Designing a minibinder against a short-chain dehydrogenase

How can a small protein grip a surface made largely of loops, where exposed backbone and small nonpolar side chains lie among charged groups? Any polar atom it buries gives up water and needs a new partner, while nonpolar groups need a close fit. That is the problem posed by this site on a short-chain dehydrogenase family protein from Pseudomonadota. Every structure and every effect on binding described here comes from computational prediction, not from measurement.

Target sequence: MGSKVCAIVGMGTGVGAAVARRFGAEGYCVAMISRNAGKLERYEHELAARGVTAQGFVADAGSDESIVCAIESMRHAMPPPEVLVFNAAVPRESAPSVLDPEALAADLRIGVLGALIAARAVLPAMRAAGQGSILFTGGGLAMEPVAAAASLSVQKAALRNLVFSLHQELSPAGVHAAIVTIAGVLREGSLLDSARVADAFWTLHSQPGGQFAREIVLS

Starting binder, 66 residues: MKVMNFILPDKRFVILRAPTEEELERKFEAVIAEAARESGRSPEEVEAEVERMPGAGDDNDDYLQD

Co-folded model of the target and the binder:
């Protein structure tokens, strides 16, 4: 019988890898979802070397069908995830008055719609189990936007609001929707690094029903 | 590929990419040093005021635009 599963959308060497290692250390198998099959293969090997069972599934966070297909593939290979971490976003340097509306729309499809679609895809099993966590990587730009990062500012504001609505809807069903808001500079080896972010995700996941926080802010 | 993004005190949004953490740190330090020269402040003062940093690592490298 398989271990509990942590699914990560937006897997990479930063927050994604730290989350994989953190949940892996607790005995979770990791399902990694990313656009890049080659990177997923490398992450599988790196995690296996650390004793973490992990499997990659290719998906584009900007495509509804792609995310749904990847989660269906995951369900054939692993138990349904007990926790989903959504970590995809598009950093784009552009002030709002010169931001291409089509670029913003594409960015929102990844950083906001992708989050909703992933949440919806894992939710039926979590409802049936009466438990599960749907967790999101937020950013301080949600509260304090910066013009040069207009797209990401919009993405994080929209995401944070959506997560709070999910939290309200799903808490009575025992499903914890929450966001880790990174409001500082992430530097490996500093006071705010990816391991601290991963610990925040674990803290949210570990909260019992009736004590679900909707947000942890790190700075 | 490692990625770092951050907001300078003058509100510029900087996205850095490098193959290794060591190289990424060197690029970060170079950006801070240039910002310090531009403002007549020490690198330590500028770094202390680097404000918000969305994202980390190569998590979203696949979506970065050229």
């Amino acid at each position: 019988m398989g271990s509990k599963v942590c699914a990560i959308v937006g897997m990479g060497t930063g927050v994604g890898a730290a989350v994989a290692r953190r949940f892996g250390a607790e005995g979770y198998c990791v399902a990694m979802i990313s656009r890049n099959a080659g990177k997923l293969e490398r992450y599988e090997h790196e995690l296996a070397a650390r004793g973490v069972t992990a499997q990659g599934f290719v998906a584009d966070a900007g495509s509804d069908e792609s995310i749904v297909c990847a989660i269906e593939s995951m369900r054939h290979a692993m138990p349904p995830p007990e926790v989903l971490v959504f970590n995809a976003a598009v950093p784009r340097e552009s002030a709002p008055s010169v931001l291409d509306p089509e670029a913003l729309a594409a960015d929102l499809r990844i950083g906001v719609l992708g989050a909703l679609i992933a949440a919806r895809a894992v939710l039926p099993a979590m409802r049936a189990a009466g438990q599960g966590s749907i967790l999101f990587t937020g950013g301080g730009l949600a509260m304090e936007p910066v013009a040069a990062a207009a797209s990401l500012s919009v993405q994080k504001a929209a995401l944070r609001n959506l997560v709070f609505s999910l939290h309200q809807e799903l808490s009575p069903a025992g499903v914890h929707a929450a966001i880790v808001t990174i409001a500082g500079v992430l530097r490996e080896g500093s006071l705010l690094d990816s391991a601290r972010v991963a610990d925040a995700f674990w803290t949210l996941h570990s909260q019992p029903g009736g004590q679900f926080a909707r947000e942890i802010v790190l700075s | 590929m490692k990625v770092m993004n951050f907001i300078l005190p003058d509100k510029r949004f900087v996205i850095l990419r490098a193959p290794t953490e060591e190289e990424l740190e060197r690029k970060f330090e170079a950006v801070i040093a240039e910002a310090a020269r531009e403002s007549g402040r020490s690198p330590e003062e500028v770094e202390a005021e680097v404000e918000r940093m969305p994202g980390a690592g190569d998590d979203n490298d696949d979506y970065l635009q050229d």

Each design makes one or two swaps in the binder and is compared with the best design so far, initially the starting sequence.

1. Binder Leu64, in the loop that ends the chain, rests against the target's Pro91. Is predicted binding weaker or stronger with p.Leu64Val? Neither. Valine reaches the same proline, so a shorter nonpolar side chain appears sufficient. The starting design stays.

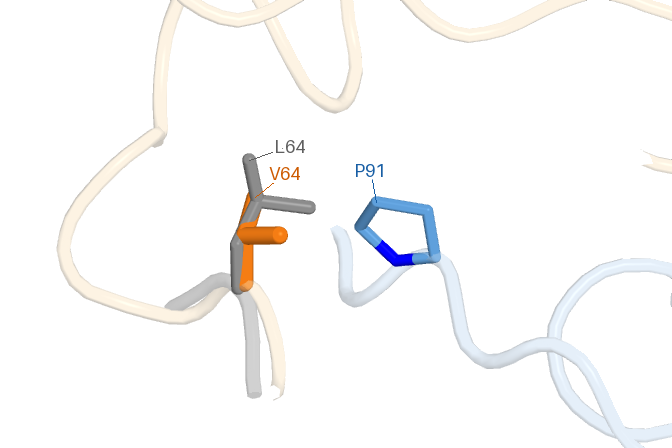
The p.Leu64Val swap beside target Pro91, with the old side chain gray, the new one orange and target residues blue. The close-ups each come from a single predicted structure, whose polar contacts are dashed; the discussion ignores those that don't recur across predictions.

2. Binder Glu25, in the first helix, has no lasting contact with the target, and Glu51, in the second, grazes target Gly184 and Val185. Is modelled binding tighter or looser after p.Glu25Pro and p.Glu51Phe together? Neither, really. Pro25 also stays clear of the target, while Phe51 lies against its Ala183 and Gly184. The added packing brings no evident net gain, and neither swap is kept.

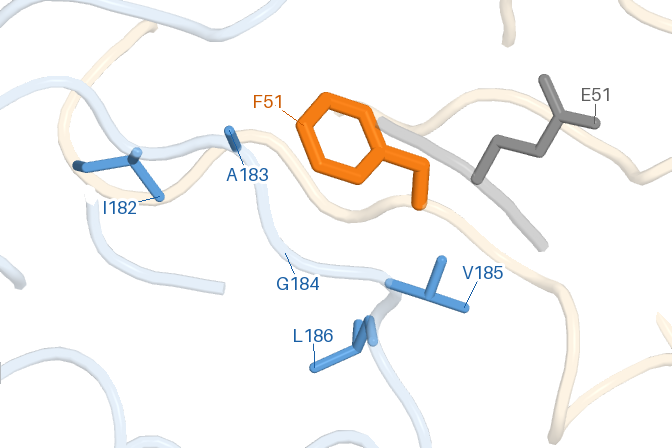
The p.Glu51Phe swap with target residues Ile182 through Leu186.

3. Binder Asn60, in the terminal loop, touches target Ala88 and Ala89 and hydrogen-bonds to the latter's backbone. Does p.Asn60Tyr leave predicted binding better or worse? Better. Tyrosine gives up the hydrogen bond but keeps both alanines and reaches target Pro91. A broad ring probably covers this nonpolar patch more effectively than a small amide. This becomes the best design so far.

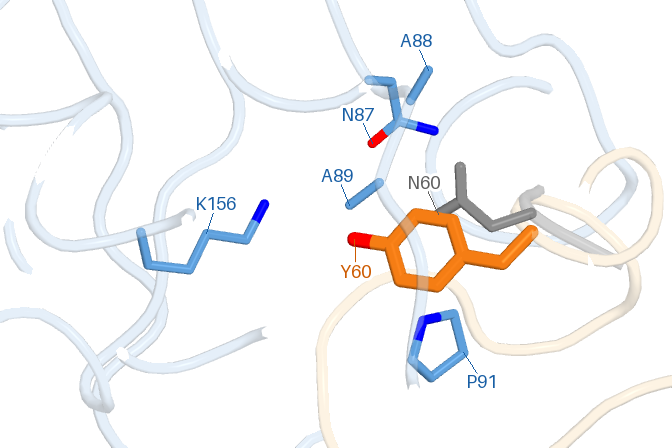
The p.Asn60Tyr swap with target Asn87, Ala88, Ala89, Pro91 and Lys156.

4. Further along that loop, binder Tyr63 sits against target Arg35, Ala61, Val90 and Ile110 and hydrogen-bonds to the backbone of Ala61. Would you class p.Tyr63Lys as affinity-enhancing, affinity-reducing or neutral? Affinity-reducing, by prediction. Lysine keeps only Arg35, the binder shifts, and its Asp58 loses hold of target Thr13. A flexible, positive chain is probably a poor substitute for a ring between an arginine and nonpolar side chains. Tyr63 stays.

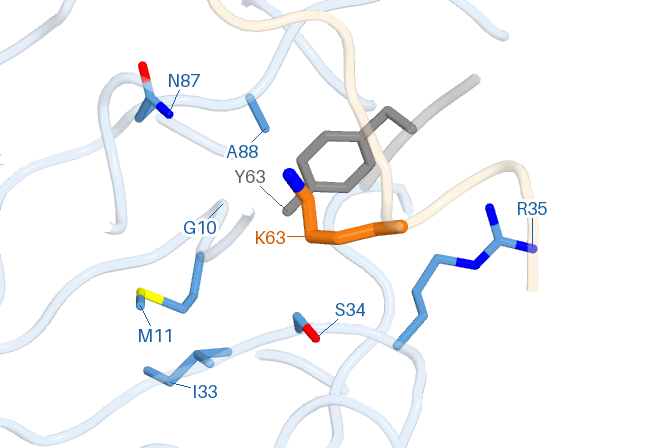
The p.Tyr63Lys swap near target Ser34, Arg35, Asn87 and Ala88, with the old binder overlaid on the new pose.

5. Binder Ala56, earlier in the loop, shares a backbone hydrogen bond with target Gly14. Would p.Ala56Pro be worth keeping? No, predicted binding declines with it. Proline only brushes target Asn87, Ala88 and Ala89. The binder moves, losing the bonds from its Asp58 to target Thr13 and the salt bridge from its Glu47 to target Arg187. Proline has no backbone NH and restricts the chain's shape, either of which could unsettle this loop.

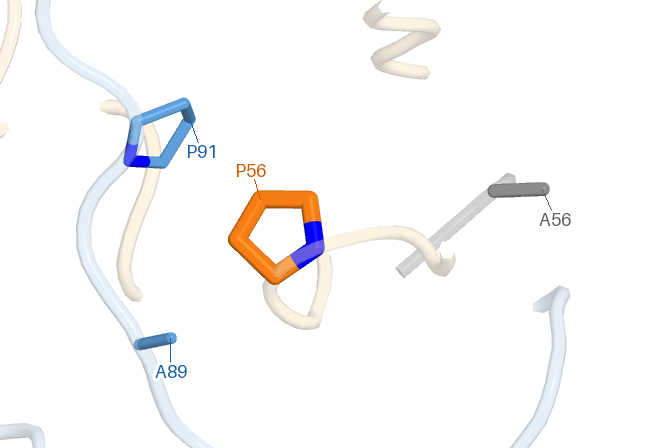
The p.Ala56Pro swap near target Ala89 and Pro91, with the old binder overlaid on the new pose.

6. In the same loop, binder Met53 leans on target Leu141, and binder Asp61 forms a salt bridge with target Lys39. How would you describe the impact of p.Met53Lys with p.Asp61Thr on modelled binding? Negative, most likely. Lys53 leaves the leucine and hardly reaches target Leu186, while Thr61 offers Lys39 only a neutral hydrogen bond. A nonpolar contact and a charge pair disappear together, so the blame cannot be divided. Both swaps are dropped.

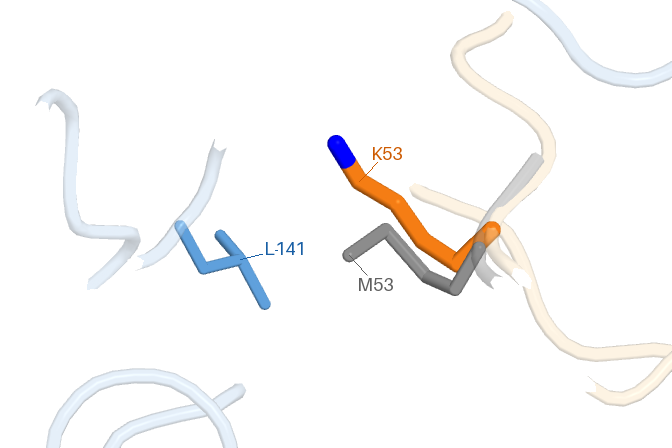
The p.Met53Lys swap beside target Leu141.

7. Binder Glu51 lightly touches target Val185. Binder Asp58, in the loop, lies against target Gly12 and Thr13 and hydrogen-bonds to Thr13 and Tyr43. Is predicted binding weaker or stronger with p.Glu51His and p.Asp58Thr? Much stronger. His51 hydrogen-bonds to target Arg187, and Thr58 packs against target Leu152. The binder settles into a new pose, in which its Met1, Met4 and Phe6 meet target Thr13, Arg187 and Val185, respectively, although its Asp59 loses contacts with target Gly12 and Thr13. The gain may come from this wider rearrangement, and neither swap can be credited alone. Both enter the best design so far.

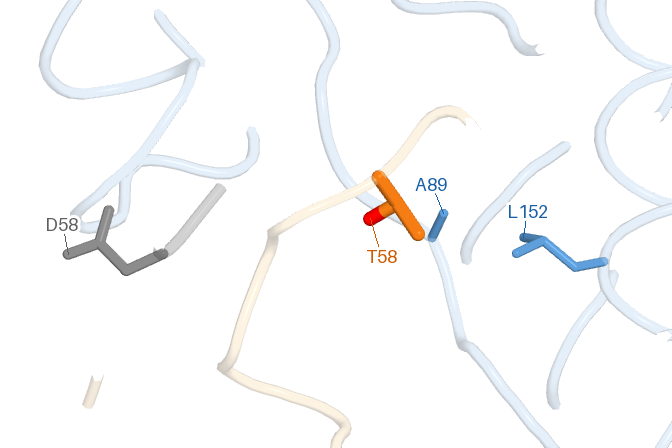
The p.Asp58Thr swap with target Ala89 and Leu152, with the old binder overlaid on the new pose.

8. Binder Asp62, in the terminal loop, hydrogen-bonds with target Arg35 and forms a salt bridge with target Lys39. Is modelled binding tighter or looser after p.Asp62Trp? Far looser. Tryptophan spreads across target Gly10, Ser34, Arg35, Ala59, Asp60, Ala61 and Ala88, but the polar links are gone. Binder Tyr60 changes partners, and binder Gly57 loses its bond to target Lys156. The extra contact apparently cannot repay the loss of an acid beside two basic residues, so Asp62 stays.

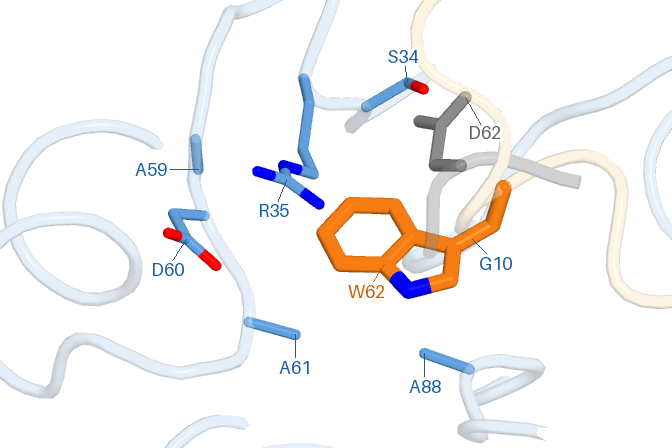
The p.Asp62Trp swap among target Gly10, Ser34, Arg35, Ala59, Asp60, Ala61 and Ala88.

9. Binder Phe28, in the first helix, lies against target Arg187, while binder Gly55, in the loop, makes backbone hydrogen bonds with target Gly140 and Leu141. Do p.Phe28Gln and p.Gly55Thr leave predicted binding better or worse? Much worse. Gln28 makes no stable contact, and Thr55 touches target Gly184 but loses the Leu141 bond. The links from binder Glu25 to target Arg187 and from binder Gly57 to target Lys156 also break. Removing a ring from the arginine could be responsible, as could crowding a close backbone approach. Neither swap is kept.

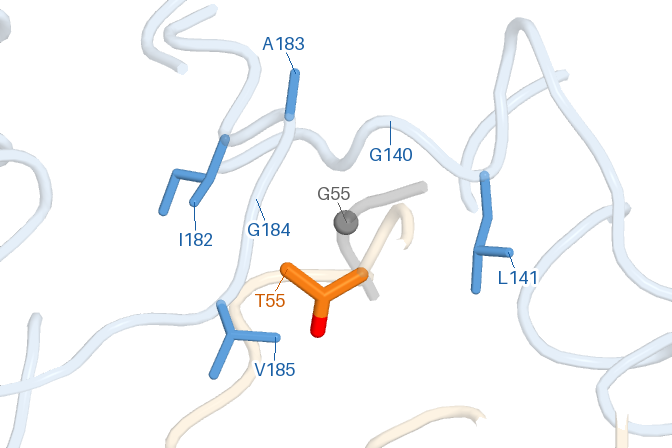
The p.Gly55Thr swap with target Gly140, Leu141 and Ile182 through Val185.

10. Binder Met4, on the first strand, also packs against target Arg187. Is p.Met4Asp affinity-enhancing, affinity-reducing or neutral? Strongly affinity-reducing, in the model. An acid might seem a natural partner for arginine, but Asp4 finds no steady contact. The pose changes, and binder Met1, Phe6 and Glu21 leave target Thr13, Val185 and Glu188. Methionine's reach and nonpolar surface probably matter more here than an opposite charge, and Met4 is retained.

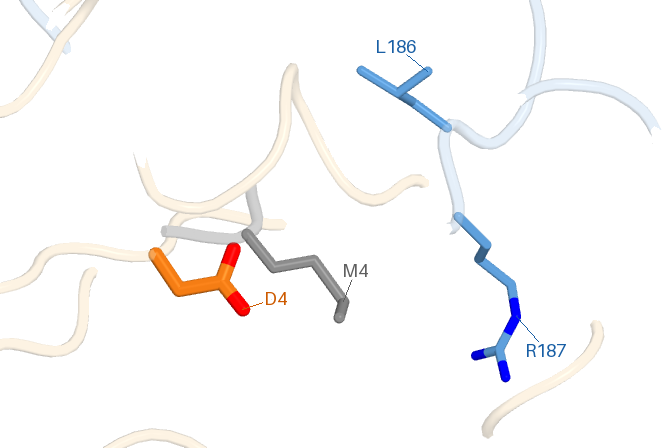
The p.Met4Asp swap near target Leu186 and Arg187.

11. Binder Asp61, in the loop, pairs with target Lys39. Would p.Asp61Glu be worth adopting? Yes, predicted binding improves with it. Glutamate preserves the salt bridge and adds a hydrogen bond to target Tyr43, while binder Tyr60 gains contact with target Gly12. One extra methylene seems to let the same charge serve both partners. This is now the best design so far.

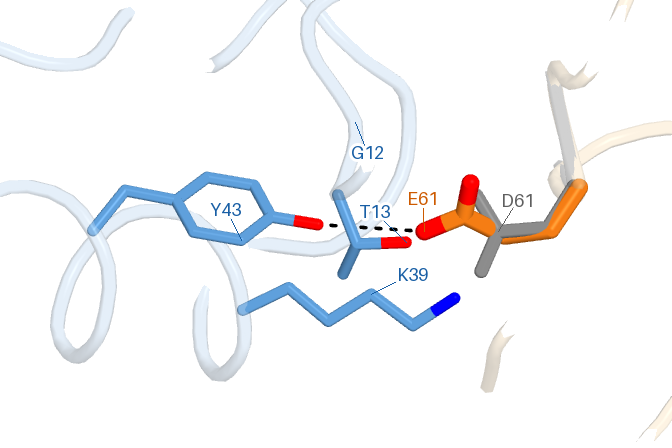
The p.Asp61Glu swap with target Gly12, Thr13, Lys39 and Tyr43.

12. Binder Pro54, near the start of the loop, sits against target Glu144 and Val146. What impact would you expect p.Pro54Lys to have on binding? A large negative one, most likely. Lysine touches target Glu144 and Ala183, but forms no salt bridge and leaves Val146. Downstream, binder Gly57 and Glu61 lose their hydrogen bonds to target Lys156 and Tyr43. Proline's rigidity may help position the rest of the loop, and it stays.

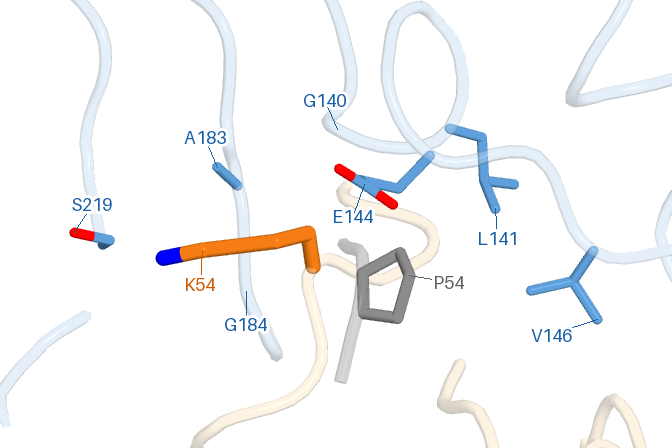
The p.Pro54Lys swap near target Leu141, Glu144, Val146 and Ala183.

13. Binder Ile15, on the second strand, contacts target Pro91 and Arg92. Is predicted binding weaker or stronger with p.Ile15Leu? Far weaker. Leucine holds only Pro91, and binder Phe13 also loses Arg92. Further away, binder His51 and Tyr60 lose their packing with target Val185 and Gly12. Isoleucine's branching near the backbone may suit the strand better, though the contacts do not fully explain so large a drop. The swap is discarded.

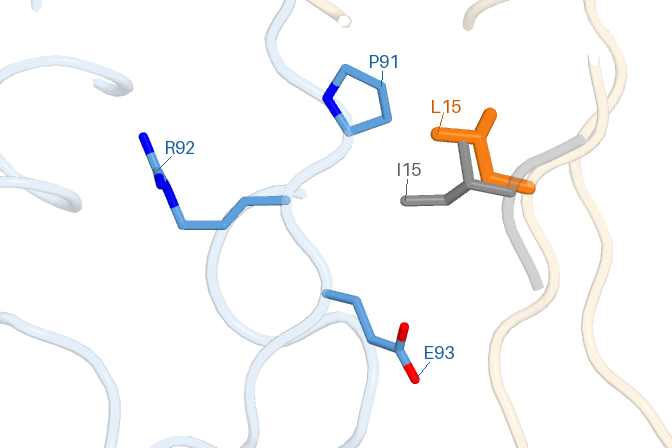
The p.Ile15Leu swap with target Pro91, Arg92 and Glu93.

14. In the best design so far, binder Leu64 still rests on target Pro91. Is modelled binding tighter or looser after p.Leu64Val in this setting? Neither, really. Valine again keeps the proline contact. Binder Gln65 loses its hydrogen bond and packing with target Arg92, which suggests that these contribute little. Leu64 remains.

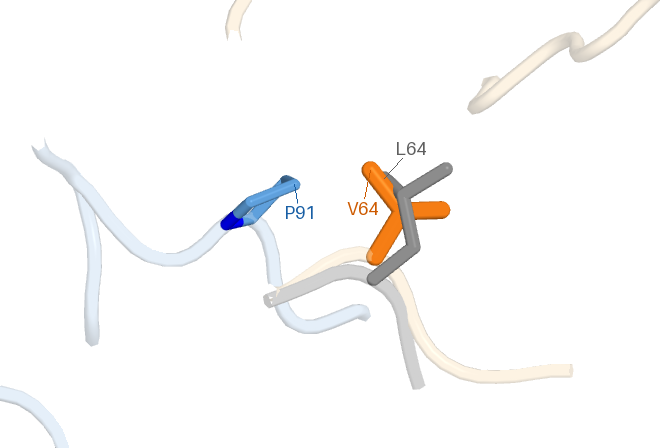
The p.Leu64Val swap next to target Pro91.

15. Binder Glu25, in the first helix, now forms a salt bridge with target Arg187. Does p.Glu25Tyr leave predicted binding better or worse? Much worse. Tyrosine lies against the arginine, but the charge pair is gone, and binder Phe28 and His51 both lose their hold on Arg187. The acid probably helps keep that side chain among its partners. This fits the tolerance of proline in design 2, when position 25 was not engaging the target. Glu25 stays.

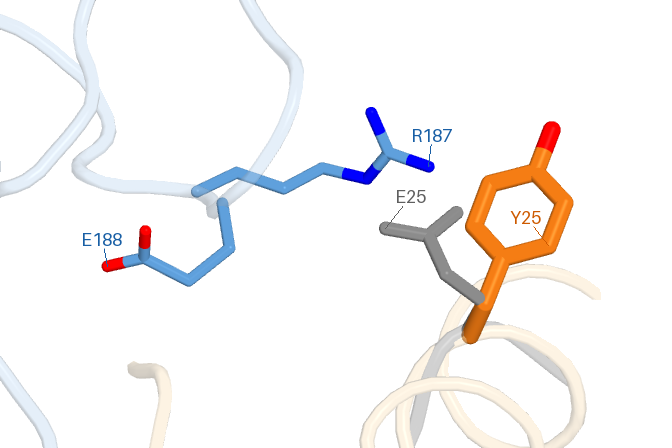
The p.Glu25Tyr swap with target Arg187 and Glu188.

16. Binder Phe28 packs from its helix against target Arg187, and binder Ala56, in the loop, skims target Gly139, Leu141, Leu152, Lys156 and Gly184. Are p.Phe28Gly and p.Ala56Val together affinity-enhancing, affinity-reducing or neutral? Strongly affinity-reducing, by prediction. Gly28 has no lasting contact, Val56 only grazes target Ile182, Gly184 and Val185, and binder Met4 and His51 lose Arg187. As in design 9, removing the ring accompanies a loss of other links to that arginine, but the second swap again prevents a separate verdict. Both are dropped.

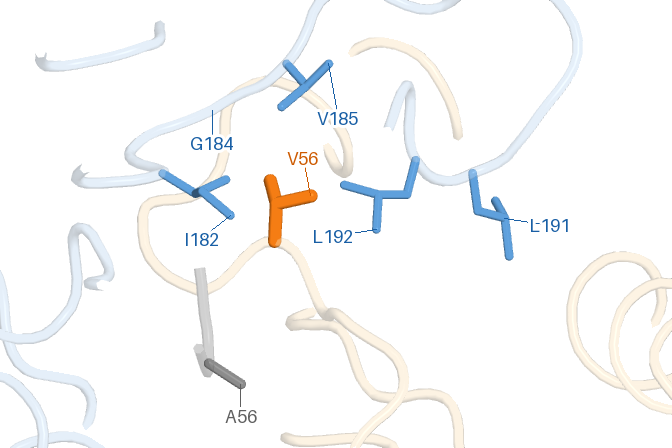
The p.Ala56Val swap near target Ile182, Gly184 and Val185, with the old binder overlaid on the new pose.

The best design overall is design 11, which carries p.Glu51His, p.Asp58Thr, p.Asn60Tyr and p.Asp61Glu. It is predicted to bind far better than the starting design, with a confidently modelled interface.

Final binder: MKVMNFILPDKRFVILRAPTEEELERKFEAVIAEAARESGRSPEEVEAEVHRMPGAGTDYEDYLQD

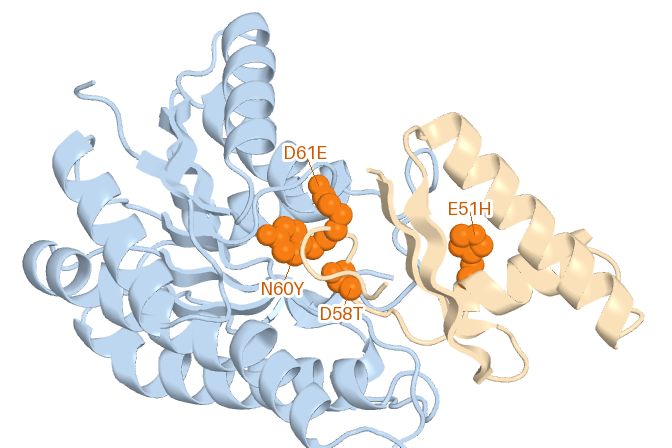
The whole final complex, with the target pale blue, the binder pale orange and side chains that differ from the start as orange spheres.

So what does this target want? The predictions favor surrounding its Arg187 with mixed chemistry: acids at binder positions 25 and 47, methionine at 4, phenylalanine at 28 and histidine at 51. At target Lys39 they favor two binder acids, aspartate at 62 and a glutamate at 61 long enough to reach target Tyr43.

They also favor tyrosines at binder positions 60, which ends up against target Gly10 through Gly12 and Ala88, and 63, between target Arg35, Val90 and Ile110. Binder Phe13 and Ile15 cover target Pro91 and Arg92, while position 64 accepts leucine or valine. The loop does best with Pro54, Gly55, Ala56 and Thr58, although the evidence for positions 55 and 58, like that for 28 and 51, comes only from paired swaps.

The predictions argue against trading salt-bridging acids for aromatic bulk, replacing well-packed residues with charged ones merely because an opposite charge is nearby, and putting proline at binder position 56. Even a swap as mild as isoleucine to leucine at binder position 15 is expected to be costly.